The target is a bacterial sulfurtransferase.

Target sequence: MDVIETDAEGYLRDLSQWSRDVAKRIARDAGVTLGPDHWRLIGVVRDFYGETGVSPAMRPLVKLARERLGDEFGSSIALMRLFPGNPAKLVAKVGGLPRPTNCL

Starting minibinder sequence: SLDIDFAKWSMDDLIEFYDALFEKAESAPGEQKRFLEAVMDAVEVGFDERSGGAMEEALKKLGISPEDVYNFAKKHSPELLEALEEIVERRKAQ

Backbone model:
Amino acid sequence: MDVIETDAEGYLRDLSQWSRDVAKRIARDAGVTLGPDHWRLIGVVRDFYGETGVSPAMRPLVKLARERLGDEFGSSIALMRLFPGNPAKLVAKVGGLPRPTNCL
Amino acid sequence: SLDIDFAKWSMDDLIEFYDALFEKAESAPGEQKRFLEAVMDAVEVGFDERSGGAMEEALKKLGISPEDVYNFAKKHSPELLEALEEIVERRKAQ
């Protein structure tokens, strides 16, 4: 397996290098073991990126998860169980996508 | 009056607060929605830093005081007020 290059925050430098194995490696480095619900959310976020060209910030992510995966995914507590800390940033990182952009 | 010290809040407190804000924002009219979204932006800074103090500093930059949050909740949302009061009570019990 070739060396996977990431930036200082852990995002892939070359998004075309992403694979499910790369996702597992990034998640493991963040202390997360990917299960079925993780893969469902990763898939939703990757599809959203393909449609819009952006990674969703936290509020759009909660709405997107609720819309695409159901009410049990549509809260910050549900997202934090899967991707602790800042779930919008972590799911984008694990999903091989650029960091979400929110101004504050 | 409610004595709010955001700097003492845990990640669980931030998460509870965020979800209460989110639910109100889904139904809130224009000006109320903008206020709620500004507060949620500050909570997201708290998520990033894993710190209620970081949220507090973000609120200060937005010109939003703890009293503004309390008064909003009291005027517009019994559910948000209840969540806020429960968090504050838990922190005082420690």

Every structure and outcome below reflects a computed view of the interface, and none has been measured in a laboratory.

## Variant 1: E44I

The starting design is the first template. Its Glu44, in helix 2, rests against target Met58 and hydrogen-bonds to target Asn102. Does E44I strengthen or weaken the modelled complex?

Prediction: Weakens it greatly. The binder no longer has a reliable placement on the target. Isoleucine may fit poorly because it is nonpolar and branches close to the backbone. Glu44 stays.

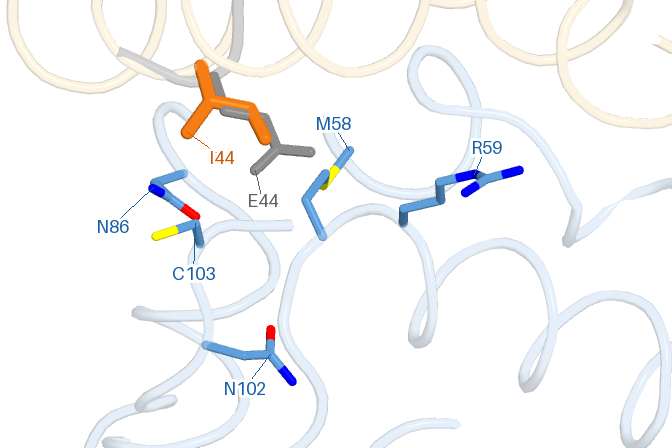
E44I near target Met58 and Asn102, with the old side chain in gray, the new one in orange and target residues in blue. Here and below, any dashes link polar atoms that lie close in one sampled model; some don't hold up in repeat predictions, and the text doesn't count them.

## Variant 2: Y18W

Tyr18, in binder helix 1, lies against target Met58 and Ser76. Is predicted binding gained or reduced with Y18W?

Prediction: Gained. Trp18 keeps those partners and also reaches target Arg59 and Val62. Its larger ring probably covers more of this partly nonpolar surface. Y18W joins the template.

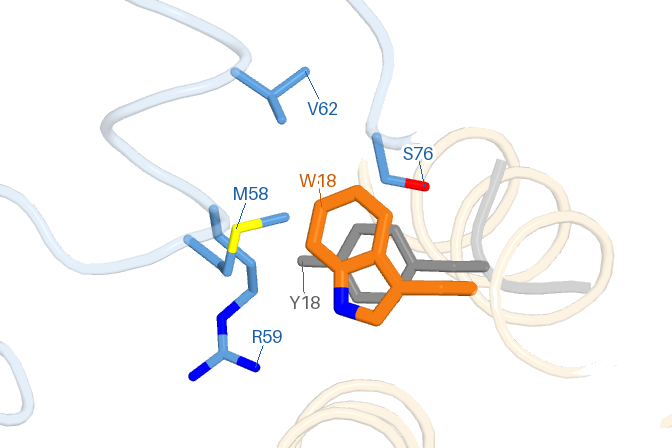
Y18W with target Met58, Arg59, Val62 and Ser76.

## Variant 3: F47L

In the template, Phe47 of helix 2 touches target Met80 and Asn86. Which direction does the computed affinity move with F47L?

Prediction: Sharply downward. No dependable bound arrangement emerges. Leucine is still hydrophobic, so the site may need the reach or flat face of the aromatic ring. Phe47 stays.

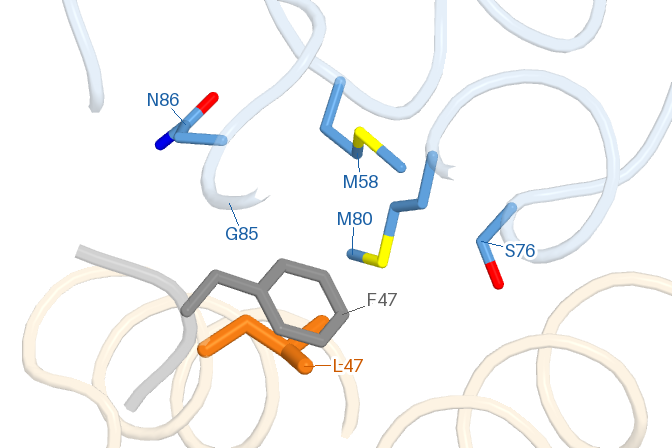
F47L beside target Met80 and Asn86.

## Variant 4: D19H

Asp19, in binder helix 1, sits against target Ser75 and Ser76, hydrogen-bonding to the backbone of Ser76 and Ile77 and to the Ser76 side chain. Does D19H strengthen or weaken the predicted complex?

Prediction: Weakens it severely. The binder's position becomes uncertain. A small, negative carboxylate suits backbone NH groups at the start of a helix, as here on the target, and histidine's ring probably cannot reproduce that fit. Asp19 is retained.

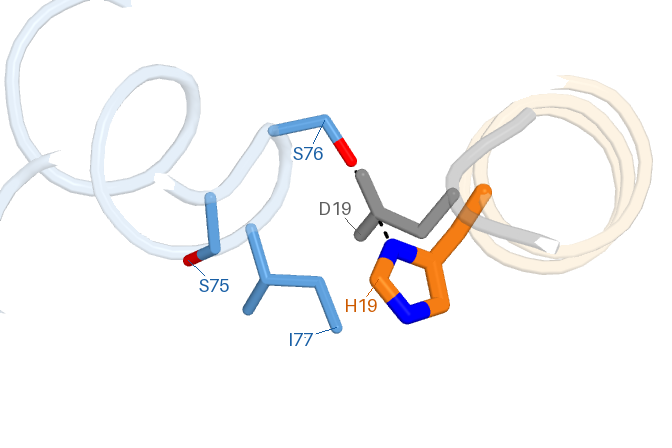
D19H with target Ser75, Ser76 and Ile77.

## Variant 5: W18M

The binder's Trp18 spans target Met58, Arg59, Val62 and Ser76. Is modelled binding gained or reduced with W18M?

Prediction: Greatly reduced. The binder cannot be placed with confidence. With tryptophan ahead of tyrosine and flexible methionine faring badly, this position appears to favor a broad, rigid ring. The template keeps Trp18.

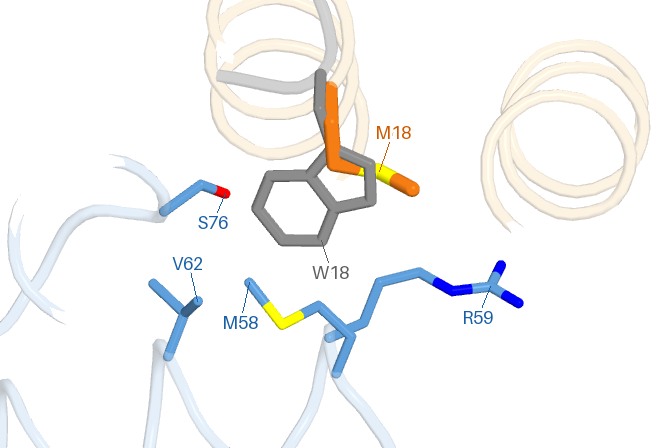
W18M among target Met58, Arg59, Val62 and Ser76.

## Variant 6: M40Q

Met40, in binder helix 2, leans on target Arg59. Which way does the expected affinity move with M40Q?

Prediction: Upward. Gln40 holds that contact and adds a hydrogen bond to Arg59. The bond need not be the cause, since removing a long, greasy side chain from beside a charged residue may itself help. M40Q is carried forward.

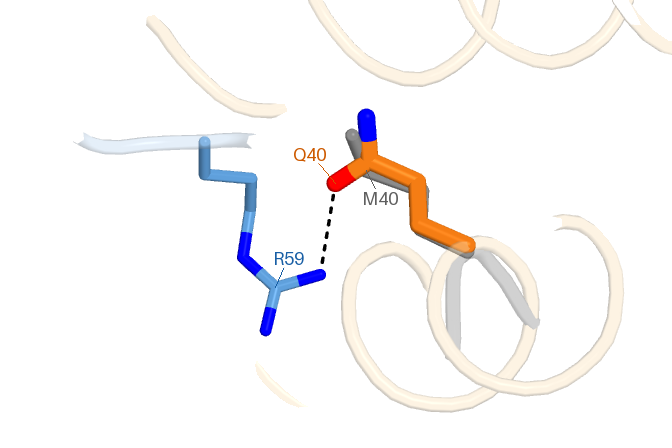
M40Q next to target Arg59.

## Variant 7: I15A

Ile15, in binder helix 1, touches target Ile77 and Met80, and its backbone hydrogen-bonds to target Ser76. Does I15A strengthen or weaken the computed complex?

Prediction: Strengthens it. Ala15 preserves these contacts and also settles against Ser76. Binder Glu16 now meets target Ile77, binder Phe47 meets target Ser76, and binder Lys33 is no longer near the like charge of target Lys63.

Isoleucine branches at its first side-chain carbon, and removing that branch may let the helix seat more comfortably. I15A enters the template.

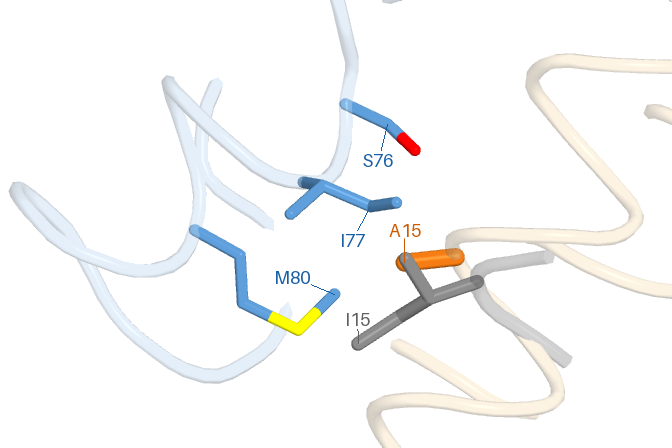
I15A with target Ser76, Ile77 and Met80.

## Variant 8: R50K

Arg50, in a binder loop, lies along target Pro84 and Gly85. Is predicted binding gained or reduced with R50K?

Prediction: Neither; it is about the same. Lys50 touches Gly85 but loses Pro84. Both side chains are long and positive, which may be enough for them to serve alike here. The template keeps Arg50.

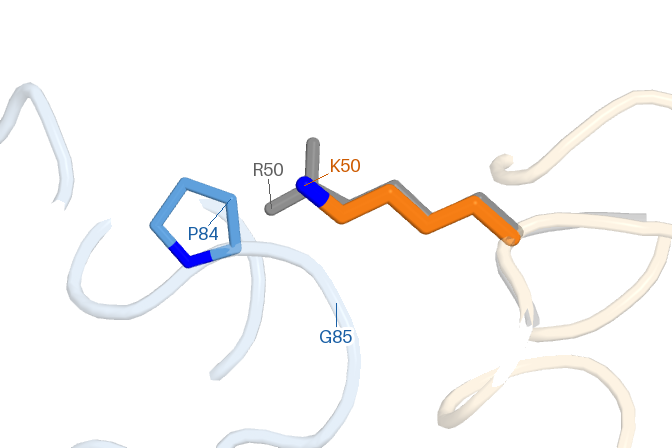
R50K beside target Pro84 and Gly85.

## Variant 9: D19S

The binder's Asp19 still nestles against target Ser75 and Ser76, with hydrogen bonds to Ser76 and Ile77. Which direction does the modelled affinity move with D19S?

Prediction: Downward. Ser19 only grazes Ser75 and Ser76, the hydrogen bonds disappear, and binder Phe47 loses contact with target Ser76. Serine is polar, but probably too short to replace the carboxylate, and it has no charge. Asp19 stays.

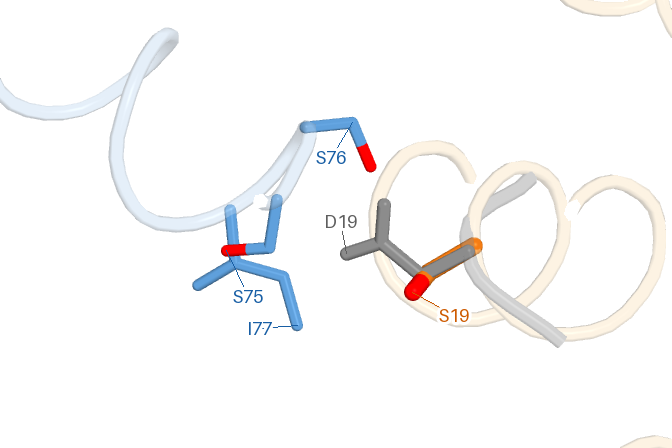
D19S near target Ser75, Ser76 and Ile77.

## Variant 10: L14M

Leu14, in binder helix 1, makes no consistent contact with the target. Does L14M strengthen or weaken the predicted complex?

Prediction: Does neither. Met14 does not engage the target either, and exchanging similar hydrophobic residues outside the contact surface probably disturbs little. Leu14 remains.

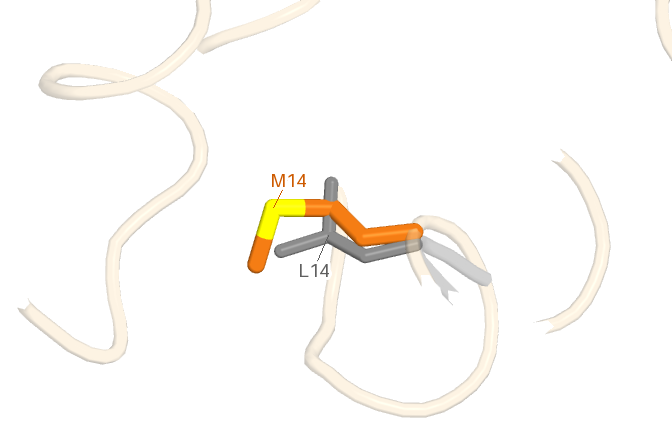
L14M, with no target residue close enough to be drawn.

## Variant 11: E37Y

Glu37, in binder helix 2, rests on target Arg59 and hydrogen-bonds to it through the binder backbone. Is computed binding gained or reduced with E37Y?

Prediction: Neither; it is essentially unchanged. Tyr37 still lies against Arg59, without the hydrogen bond. That bond may matter little, or an aromatic ring beside arginine may compensate. Glu37 is retained.

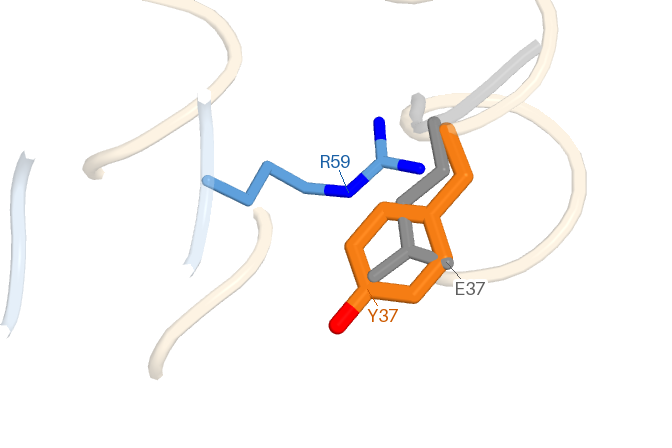
E37Y beside target Arg59.

## Variant 12: E23M

Glu23, in binder helix 1, forms a salt bridge with target Arg66. Which way does the predicted affinity move with E23M?

Prediction: Nowhere; it stays about level. Met23 loses the bridge and finds no lasting partner on the target. Salt bridges exposed to water often contribute little, which may be the case here. Glu23 stays.

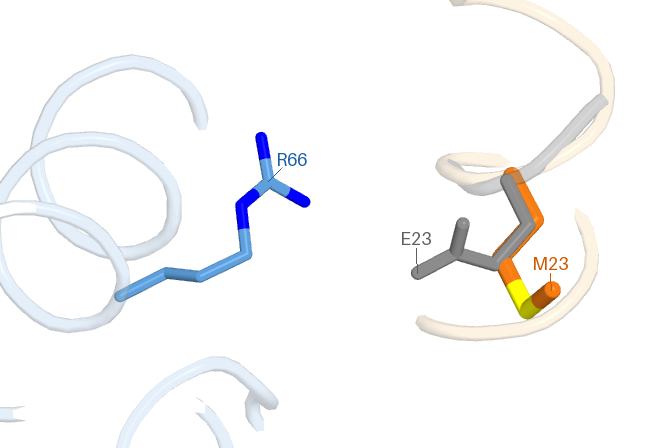
E23M near target Arg66.

## Variant 13: D19K

The binder's Asp19 is hydrogen-bonded to target Ser76 and Ile77, alongside Ser75. Does D19K strengthen or weaken the modelled complex?

Prediction: Weakens it greatly. No trustworthy binding geometry remains. Lysine is long and positive, and its charged tip cannot accept hydrogen bonds from the target backbone. Together with histidine and serine, it suggests that this site depends on aspartate's shape and charge. The template is unchanged.

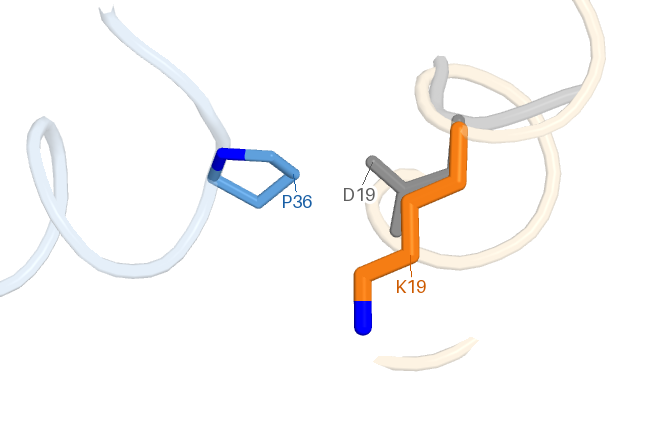
D19K, with the old binder laid onto the new pose and target Pro36 drawn.

## Variant 14: Q40A

The binder's Gln40 touches target Arg59 and hydrogen-bonds to it. Is expected binding gained or reduced with Q40A?

Prediction: Neither; it holds roughly steady. Ala40 has no persistent target contact, and the backbone bond from binder Glu37 to Arg59 also goes. The earlier gain from M40Q therefore seems to owe more to removing methionine than to adding a hydrogen bond. Gln40 remains in the template.

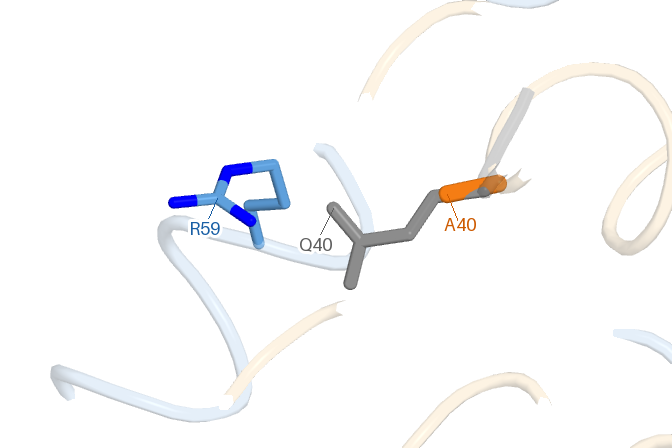
Q40A near target Arg59.

## Variant 15: M11K

Met11, in binder helix 1, lies against target Met80 and Gly85. Which direction does the computed affinity move with M11K?

Prediction: Downward. Lys11 keeps no regular contact with the target, and binder Ala15 no longer presses against target Ser76. A charged tip is probably a poor match for the nonpolar surface around Met80. Met11 stays.

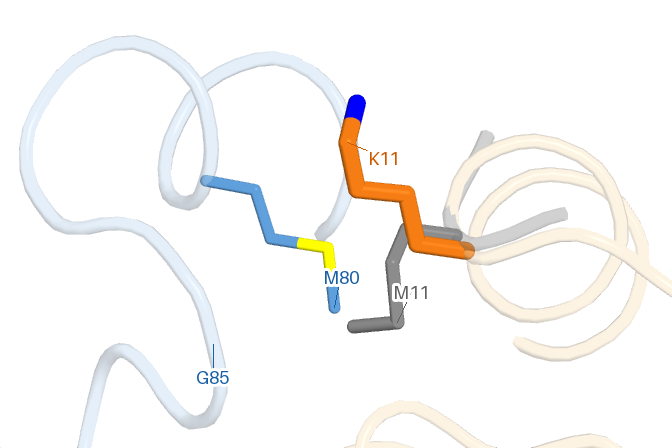
M11K with target Met80 and Gly85.

## Variant 16: A15F

The binder's Ala15 touches target Ser76, Ile77 and Met80, with a backbone hydrogen bond to Ser76. Does A15F strengthen or weaken the predicted complex?

Prediction: Does neither. Phe15 keeps these contacts and reaches target Pro87. Binder Glu37 gains a salt bridge with target Arg59, and binder Phe47 meets target Met58. In exchange, Phe47 loses target Ser76 and Met80, and binder Met11 also loses Met80.

The gains and losses appear to cancel. Since a large ring is tolerated, isoleucine's drawback was more likely its shape than its size. The template keeps Ala15.

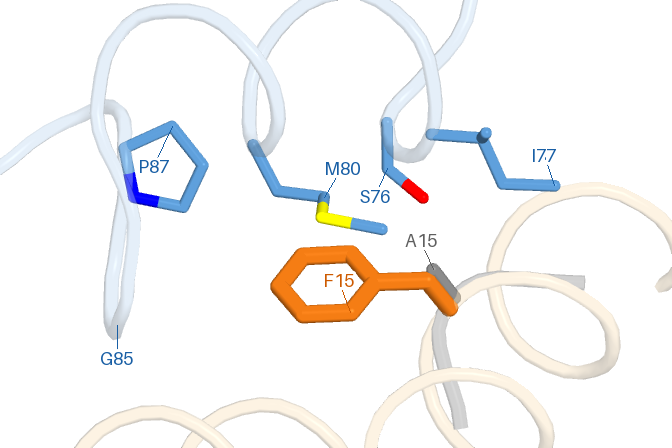
A15F among target Ser76, Ile77, Met80 and Pro87.

## Variant 17: D48Y

Asp48, in binder helix 2, hydrogen-bonds to target Asn86 and lies against target Lys89, forming a salt bridge. Is modelled binding gained or reduced with D48Y?

Prediction: Greatly reduced. Tyr48 still touches Lys89, but the salt bridge and hydrogen bond are gone. Binder Met11, Ala15 and Glu16 also lose their packing against target Met80, Ser76 and Ile77, respectively. The bulky, neutral ring probably removes a polar anchor and shifts the binder. Asp48 stays.

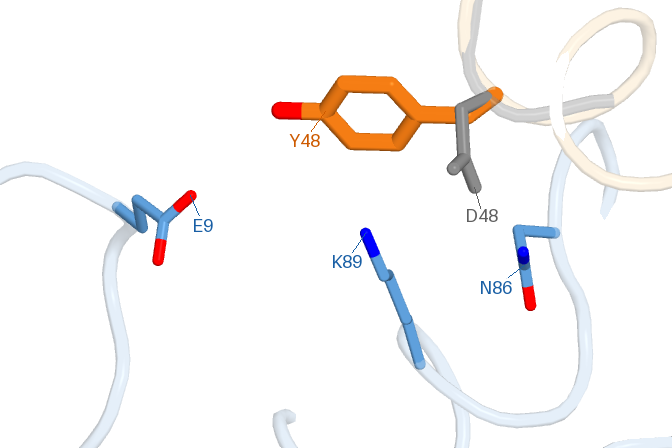
D48Y with target Glu9, Asn86 and Lys89.

## What the predictions favor

The best design carries Y18W, M40Q and I15A. It is predicted to bind far better than the starting design, and its interface is modelled with confidence.

Final sequence: SLDIDFAKWSMDDLAEFWDALFEKAESAPGEQKRFLEAVQDAVEVGFDERSGGAMEEALKKLGISPEDVYNFAKKHSPELLEALEEIVERRKAQ

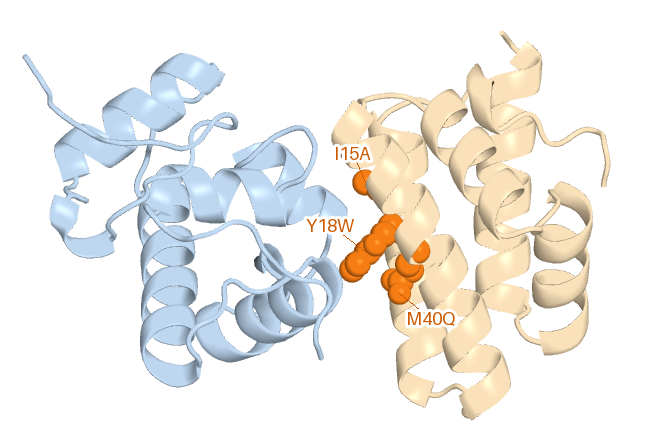
The whole final complex, with the target in pale blue, the binder in pale orange and the side chains changed by I15A, Y18W and M40Q as orange spheres.

On binder helix 1, the predictions favor a broad aromatic ring at position 18, with tryptophan covering target Met58, Arg59, Val62 and Ser76, and aspartate at 19 to bond with the backbone of target Ser76 and Ile77. Near target Met80, they prefer nonpolar methionine at binder position 11, and alanine or phenylalanine over isoleucine at 15.

On binder helix 2, they favor Glu44 against target Met58, the ring of Phe47 near target Met80 and Asn86, and the carboxylate of Asp48 paired with target Asn86 and Lys89, although each preference rests on a single alternative. At binder position 40, glutamine improves on methionine, and alanine does about as well as glutamine.

The changes to avoid, by these predictions, are replacing the binder's acidic residues at 19, 44 or 48, trading its rings at 18 or 47 for nonaromatic chains, and placing lysine at 11. Binder positions 14, 23, 37 and 50 tolerate the substitutions tried, even where a salt bridge or hydrogen bond is lost, so a contact seen in a model does not by itself show that a residue carries the interface.